Engineer: The target is a BolA-like protein from Legionellales: MLKNEEIEQQFKAIDDVFYVKVDGDGYHYQITIVSDIFLNKPKVARQQWVYAQLKELITTGKLHAINMKTWTKEEWGGQHG

The starting nanobody, numbered sequentially, is: QVQLQESGGGLVEAGGSLRLSCLGSGLTSSNNGVGWFRQAPGKEREFVASINLEKDVTNYADSVKGRFTISRDNAKNTVYLQMSSLKPEDTAVYYCAGPGPGPGPVWGQGTQVTVSS

Computed backbone of the complex, before any changes:
């Protein structure tokens, strides 16, 4: 069972990642990533970038049920909490 | 999760300086980012500055680069925005944003900054 903190660490080492939050029960995960690397990118491209960071975990079967929110800092600031 | 409280706003002449504070329990103990945003009357809320608390990586909107500095004091659970060389176009309500229980930010009530010419 993969801990939420282990998933978060994949992203916290990346300088361009402003915010990461992982909510998961060990089977289904909600991953929120806030980064301006998403500027001018459609949702599919943003998700592909996230999957690329998790490639090893996904290909070895440790991680497989992921929902994503992928926001720029401005978009994150537009959320009402 | 944290209730945030901004302070330090006020009326200042163009060219002047202010330091804003964002206080919140647990605000600086997270490895997530904290940011300042602002909203002028009739305009959308816009990004001003951010700090990544893991590595102290800072970022600024182009309109404030070289004039504003974001910093933190973990012992006081406080993030600061030092504003210098203020211009009338910096007039806005300034909000801090931090980690919340959901994916979106937790906001404070805001602090008014008014820059007179």
């Amino acid at each position: 069972m993969l801990k939420n903190e282990e998933i978060e660490q994949q992203f916290k080492a990346i300088d361009d990642v402003f915010y990461v939050k992982v909510d998961g029960d060990g089977y289904h995960y909600q991953i929120t990533i806030v980064s301006d690397i998403f500027l001018n990118k459609p949702k599919v491209a943003r998700q592909q970038w996230v999957y690329a960071q998790l490639k090893e975990l996904i290909t070895t079967g440790k991680l497989h049920a992921i929902n994503m929110k992928t926001w720029t800092k401005e978009e994150w600031g537009g959320q009402h909490g | 999760q944290v209730q945030l409280q901004e302070s330090g706003g006020g009326l200042v002449e163009a060219g002047g300086s202010l330091r804003l504070s964002c206080l919140g329990s647990g605000l600086t103990s997270s490895n997530n980012g904290v940011g300042w945003f602002r909203q002028a009357p009739g305009k959308e809320r816009e990004f001003v500055a951010s700090i990544n608390l893991e590595k102290d990586v800072t970022n600024y909107a182009d309109s404030v680069k070289g004039r504003f500095t974001i910093s933190r004091d973990n012992a006081k659970n406080t993030v600061y925005l030092q504003m210098s060389s203020l211009k009338p176009e910096d007039t806005a309500v300034y909000y801090c944003a931090g980690p919340g229980p959901g994916p979106g930010p937790v906001w404070g009530q805001g602090t008014q900054v008014t820059v007179s010419s």

Analyst: Every structure and binding verdict here is computed, not measured.

Engineer: The first step is P99→V + P105→V in the nanobody's CDR3. P99 grazes target Y19, and P105 rests on target W76 and Q79. Stronger candidate or weaker?

Analyst: Much weaker, by prediction. No reliable pose emerges, perhaps because the loop needs proline's rigidity.

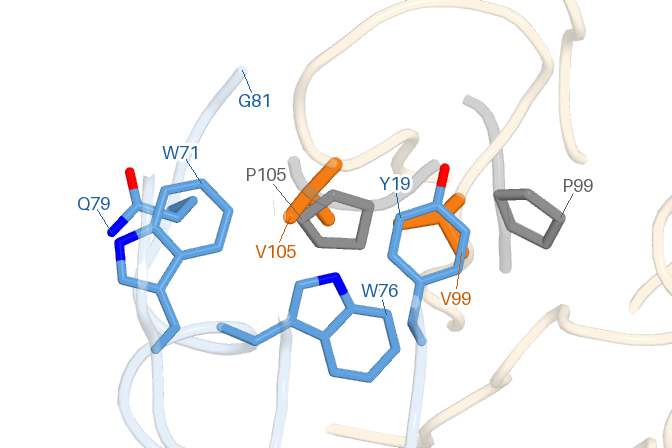
P105→V + P99→V near target Y19, W76 and Q79, with old side chains gray, new ones orange and target residues blue. The close-ups each come from a single predicted structure, whose polar contacts are dashed; some don't hold up in repeat predictions, and the text doesn't count them.

Engineer: Take G33→P + S50→A. In CDR1, G33 shares a backbone hydrogen bond with target F18. In CDR2, S50 touches F18 and hydrogen-bonds to target K73. Is affinity gained or lost?

Analyst: Predicted affinity rises, making this the working design. P33 lies against target F18 and Y19, while A50 and framework F47 meet F18. Nonpolar contact with these rings apparently outweighs the lost hydrogen bonds.

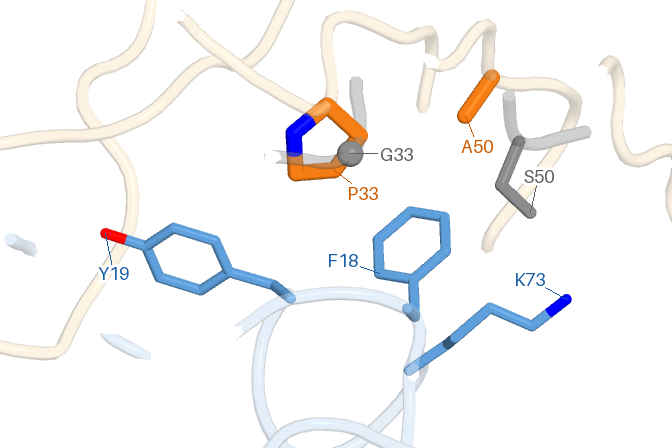
G33→P + S50→A beside target F18, Y19 and K73.

Engineer: Does N32→S + P33→S + N59→D + G104→L bind better? On the target, P33 covers F18 and Y19, N32 brushes Y19, N59 skims F18 and K73, and G104 grazes the W76 region.

Analyst: No, the model has it binding worse. S32 makes no lasting contact, and L104 meets target Q79. S33 hydrogen-bonds to target F18 but loses Y19. D59 pairs with target K73 yet nears the like-charged D36. That repulsion or the lost ring contact may be the cost.

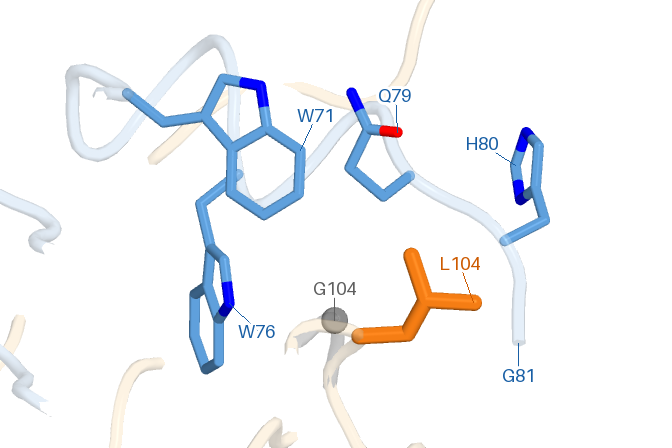
G104→L among target W71, W76 and Q79.

Engineer: Is N59→E + G102→S stronger or weaker? N59 skims target F18 and K73, and G102 skims target Y19 and K21.

Analyst: Neither; it is predicted to be about equivalent, so the working design stays. E59 touches target F18 and forms a salt bridge with K73, while S102 only brushes K21. The contacts don't explain the lack of gain.

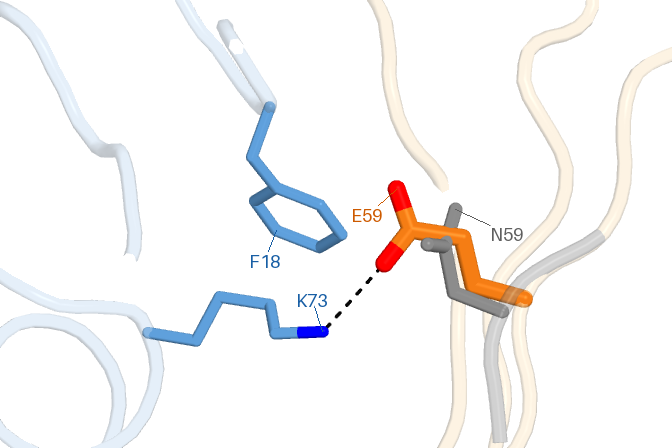
N59→E beside target F18 and K73.

Engineer: What happens to affinity with S29→E + N59→E? S29 has no steady partner, and N59 again lies near target F18 and K73.

Analyst: Computed affinity is roughly conserved, and neither swap is kept. E29 finds no partner, and E59 bridges to target K73. Possibly that bridge only repays the cost of shedding water.

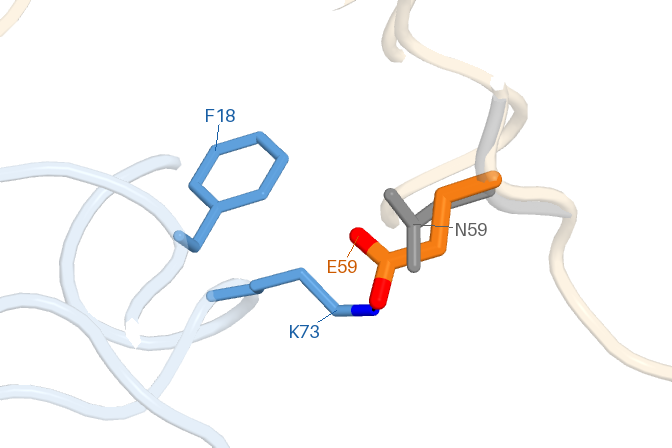
N59→E with target F18 and K73.

Engineer: Is E54→S + P101→R a better binder? E54 grazes target K12, and P101 grazes target K21 and D23.

Analyst: No, a far poorer one in the prediction. S54 loses contact, and R101's backbone hydrogen-bonds to target K21. CDR2 gains hydrogen bonds, but framework F37 and F47 leave target W76 and F18. Losing that packing, or the acid near K12, may matter more.

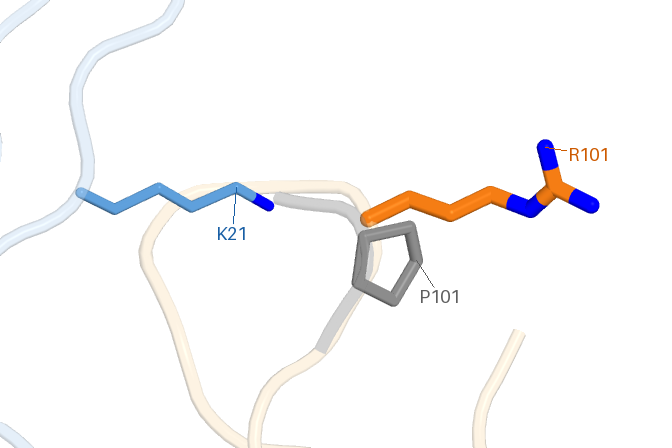
P101→R next to target K21.

Engineer: Consider G98→L + G100→D + G102→R + P103→H. The glycines lightly touch target W76, Y19 or K21. P103 sits on target T32, K69 and W71, its backbone hydrogen-bonded to W76. Stronger or weaker?

Analyst: Predicted to be far weaker, with no dependable placement. Larger side chains may crowd or reshape CDR3.

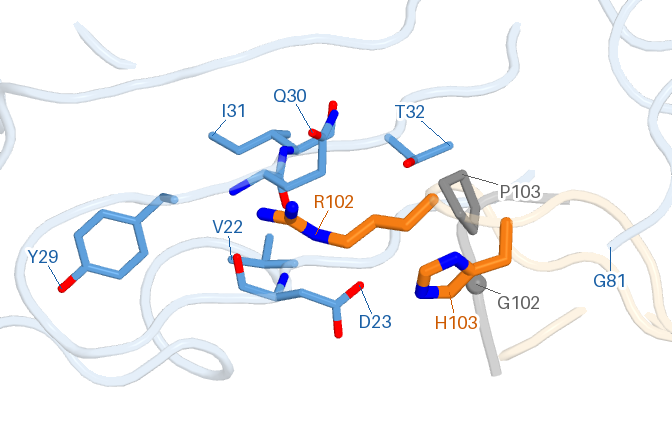
P103→H + G102→R laid onto the earlier pose, near target D23, Q30 and T32.

Engineer: Does E54→D + V57→K + N59→E + G102→S gain or lose affinity? V57 has no steady partner, and the others only skim the target at K12, F18, Y19, K21 and K73.

Analyst: It gains predicted affinity and becomes the working design. D54, K57 and E59 form salt bridges with target K12, D15 and K73, respectively. K57 and nanobody K55 also add hydrogen bonds to the target's backbone. Since N59→E + G102→S was neutral, the gain probably involves position 54 or 57.

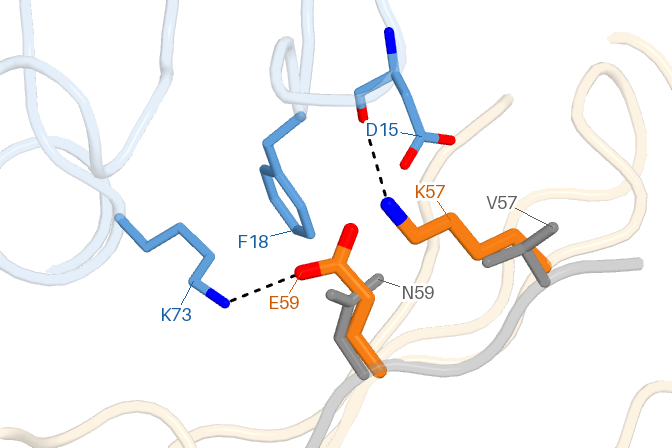
N59→E + V57→K with target D15, F18 and K73.

Engineer: Does N52→I + D54→W + K57→Q + P99→I bind better? N52 brushes target F18, D54 and K57 hold their salt bridges, and P99 now rests on target Y19.

Analyst: No, it is expected to bind far worse. I52, W54 and I99 all meet the target's aromatic rings, but both bridges vanish, and nanobody F47 and E59 leave target F18. Added hydrophobic bulk seems a poor substitute for matched charges.

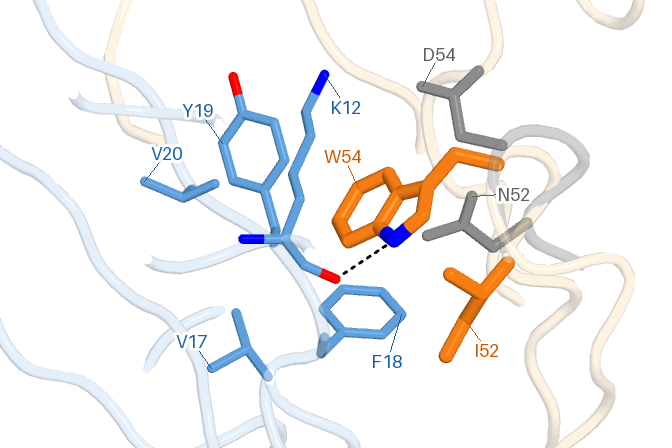
D54→W + N52→I near target K12, F18 and Y19.

Engineer: Stronger or weaker with D54→E + G100→L + S102→V + P103→A? D54 pairs with target K12, G100 and S102 graze target K21, and P103 sits on target T32, K69 and W71.

Analyst: Much weaker, the model suggests, and it cannot settle on a complex. E54 was tolerated earlier, so suspicion falls on the CDR3 swaps.

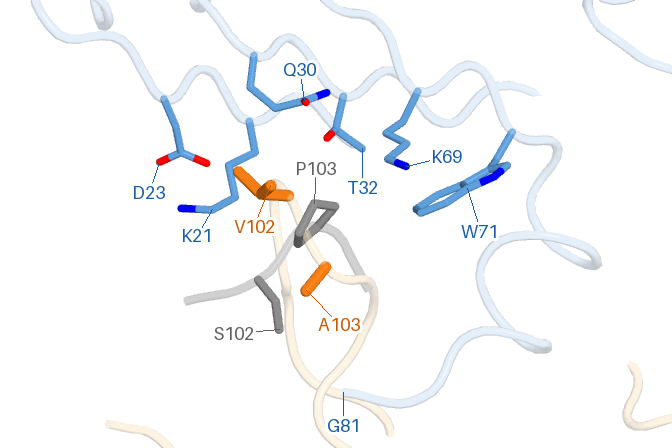
P103→A + S102→V laid onto the earlier pose, near target K21, T32, K69 and W71.

Engineer: How does affinity respond to N32→R + P105→L? N32 brushes target Y19. P105 lies on target W76 and Q79, with a backbone hydrogen bond to G81.

Analyst: Predicted affinity falls steeply, and the docking is uncertain. Leucine, like valine, may lack proline's fit here, though R32 could contribute.

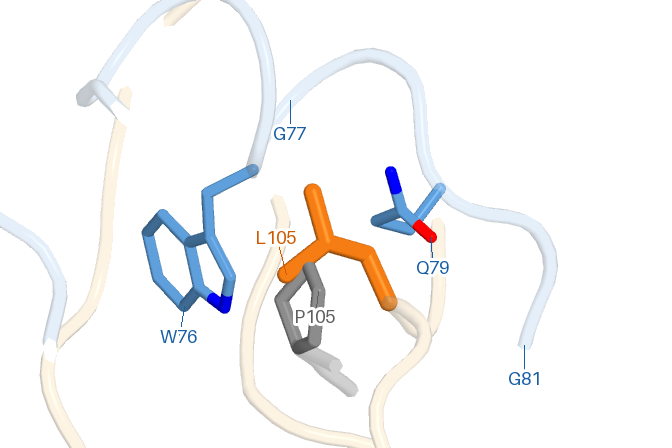
P105→L near target W76, Q79 and G81.

Engineer: Is E59→N + G100→L + P101→I + P105→H a better binder? E59 holds target F18 and K73, G100 and P101 skim target K21, and P105 lies on target W76 and Q79.

Analyst: No, it is modelled as far poorer, without a trustworthy pose. N59 served in earlier designs, so disruption of CDR3 is the likelier cause.

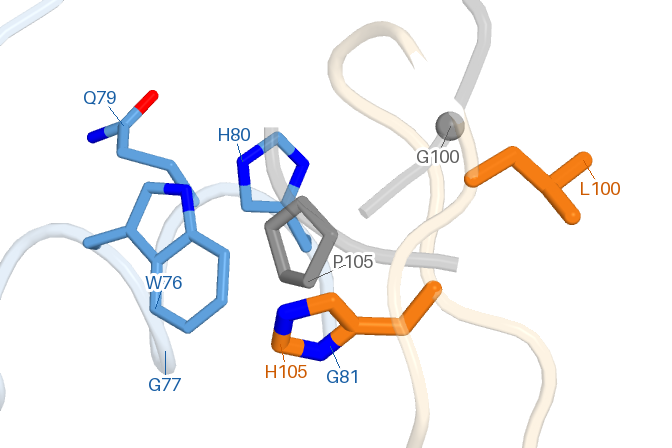
P105→H + G100→L near target W76, Q79 and G81.

Engineer: Stronger or weaker for N32→M + P103→N? N32 grazes target Y19, and P103 rests on target T32, K69 and W71.

Analyst: Far weaker, as computed. M32 finds no steady partner. N103 hydrogen-bonds to target Y19, D23 and T32 but leaves K69 and W71. Nanobody K57 loses its salt bridge, and packing on target F18 thins. The new polar contacts may pull the binder out of register.

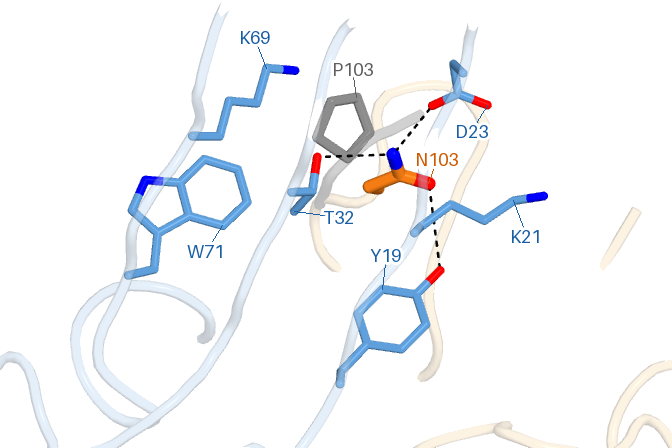
P103→N among target Y19, D23, T32, K69 and W71.

Engineer: Does P33→H + K57→R + G98→R + G100→E gain affinity or lose it? P33 covers target F18 and Y19, K57 pairs with target D15, and the glycines brush target W76, Y19 or K21.

Analyst: The predicted loss is large, with no clear binding arrangement. All four residues grow, so crowding is plausible.

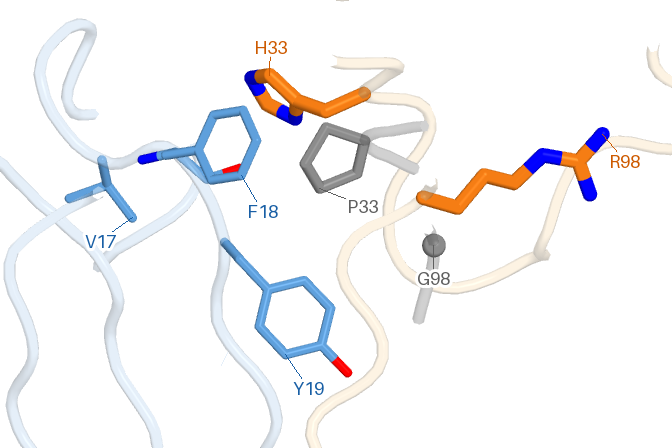
P33→H + G98→R near target V17, F18 and Y19.

Engineer: Would P33→V + S102→D + G104→I + P105→S bind better? P33 rests on target F18 and Y19, P105 on target W76 and Q79, and the other two skim target G81 and nearby residues.

Analyst: No, far worse by prediction, and its position is unresolved. Removing both prolines may loosen two contact patches at once.

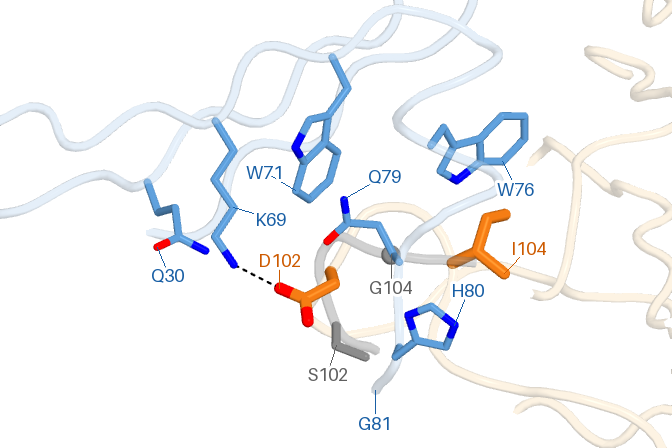
S102→D + G104→I near target K69, W71, W76 and G81.

Engineer: Is P33→G + G100→K + P103→D + V106→I stronger or weaker? The prolines sit on target F18 and Y19, and on T32, K69 and W71, respectively. G100 grazes target Y19 and K21, and V106 target G81.

Analyst: Much weaker in the model, which finds no convincing fit. G33 was workable at the start, so the new CDR3 charges or the loss of P103 look more suspect.

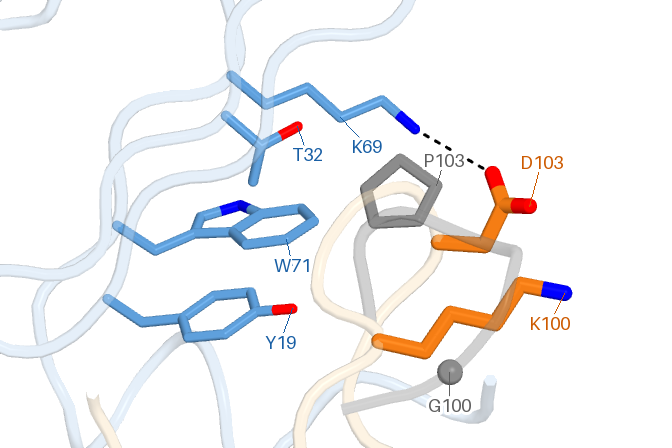
P103→D + G100→K near target Y19, T32, K69 and W71.

Engineer: Is affinity gained or lost with N31→S + D54→E? N31 now has no steady partner, and D54 pairs with target K12.

Analyst: Gained, the prediction says, so both swaps are kept. E54 retains the salt bridge, and S31 makes no lasting contact. Glutamate's longer reach might help, but the contacts don't explain the gain.

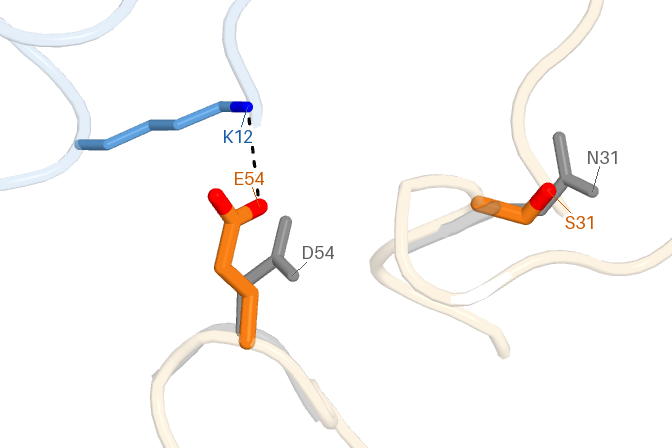
D54→E + N31→S with target K12.

Engineer: Which design is best overall, and what does this target want?

Analyst: That last one, predicted to bind far better than the start, with a confidently modelled interface: QVQLQESGGGLVEAGGSLRLSCLGSGLTSSSNPVGWFRQAPGKEREFVAAINLEKDKTEYADSVKGRFTISRDNAKNTVYLQMSSLKPEDTAVYYCAGPGPSPGPVWGQGTQVTVSS

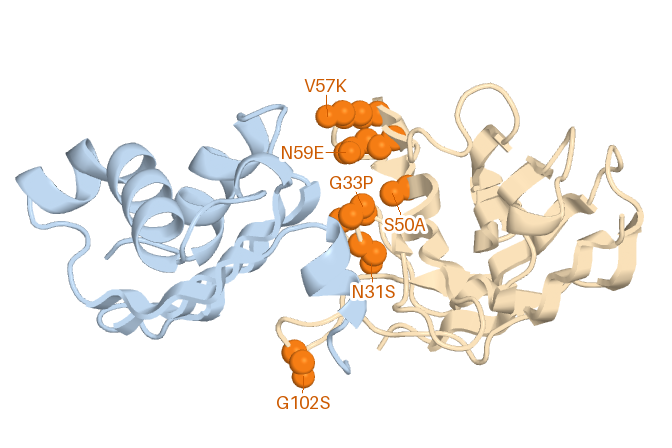
The final complex, target pale blue and nanobody pale orange, with side chains that differ from the start as orange spheres.

Analyst: The predictions favor compact nonpolar residues against target F18 and Y19, namely nanobody P33, A50 and P99, backed by F47. They favor matched charges in CDR2, with an acid at 54 for target K12 and lysine at 57 for target D15. Glutamate at 59 pairs with target K73 but showed no benefit alone, and K55 hydrogen-bonds to the target's backbone.

In CDR3, they favor P103 on target T32, K69 and W71, and P105 on target W76 and Q79, with framework F37 and W107 packing around target G77. They disfavor replacing the prolines, putting bulk or charge in place of the CDR3 glycines, and trading salt bridges for hydrophobic bulk. Those swaps always came in groups, so their individual costs remain uncertain.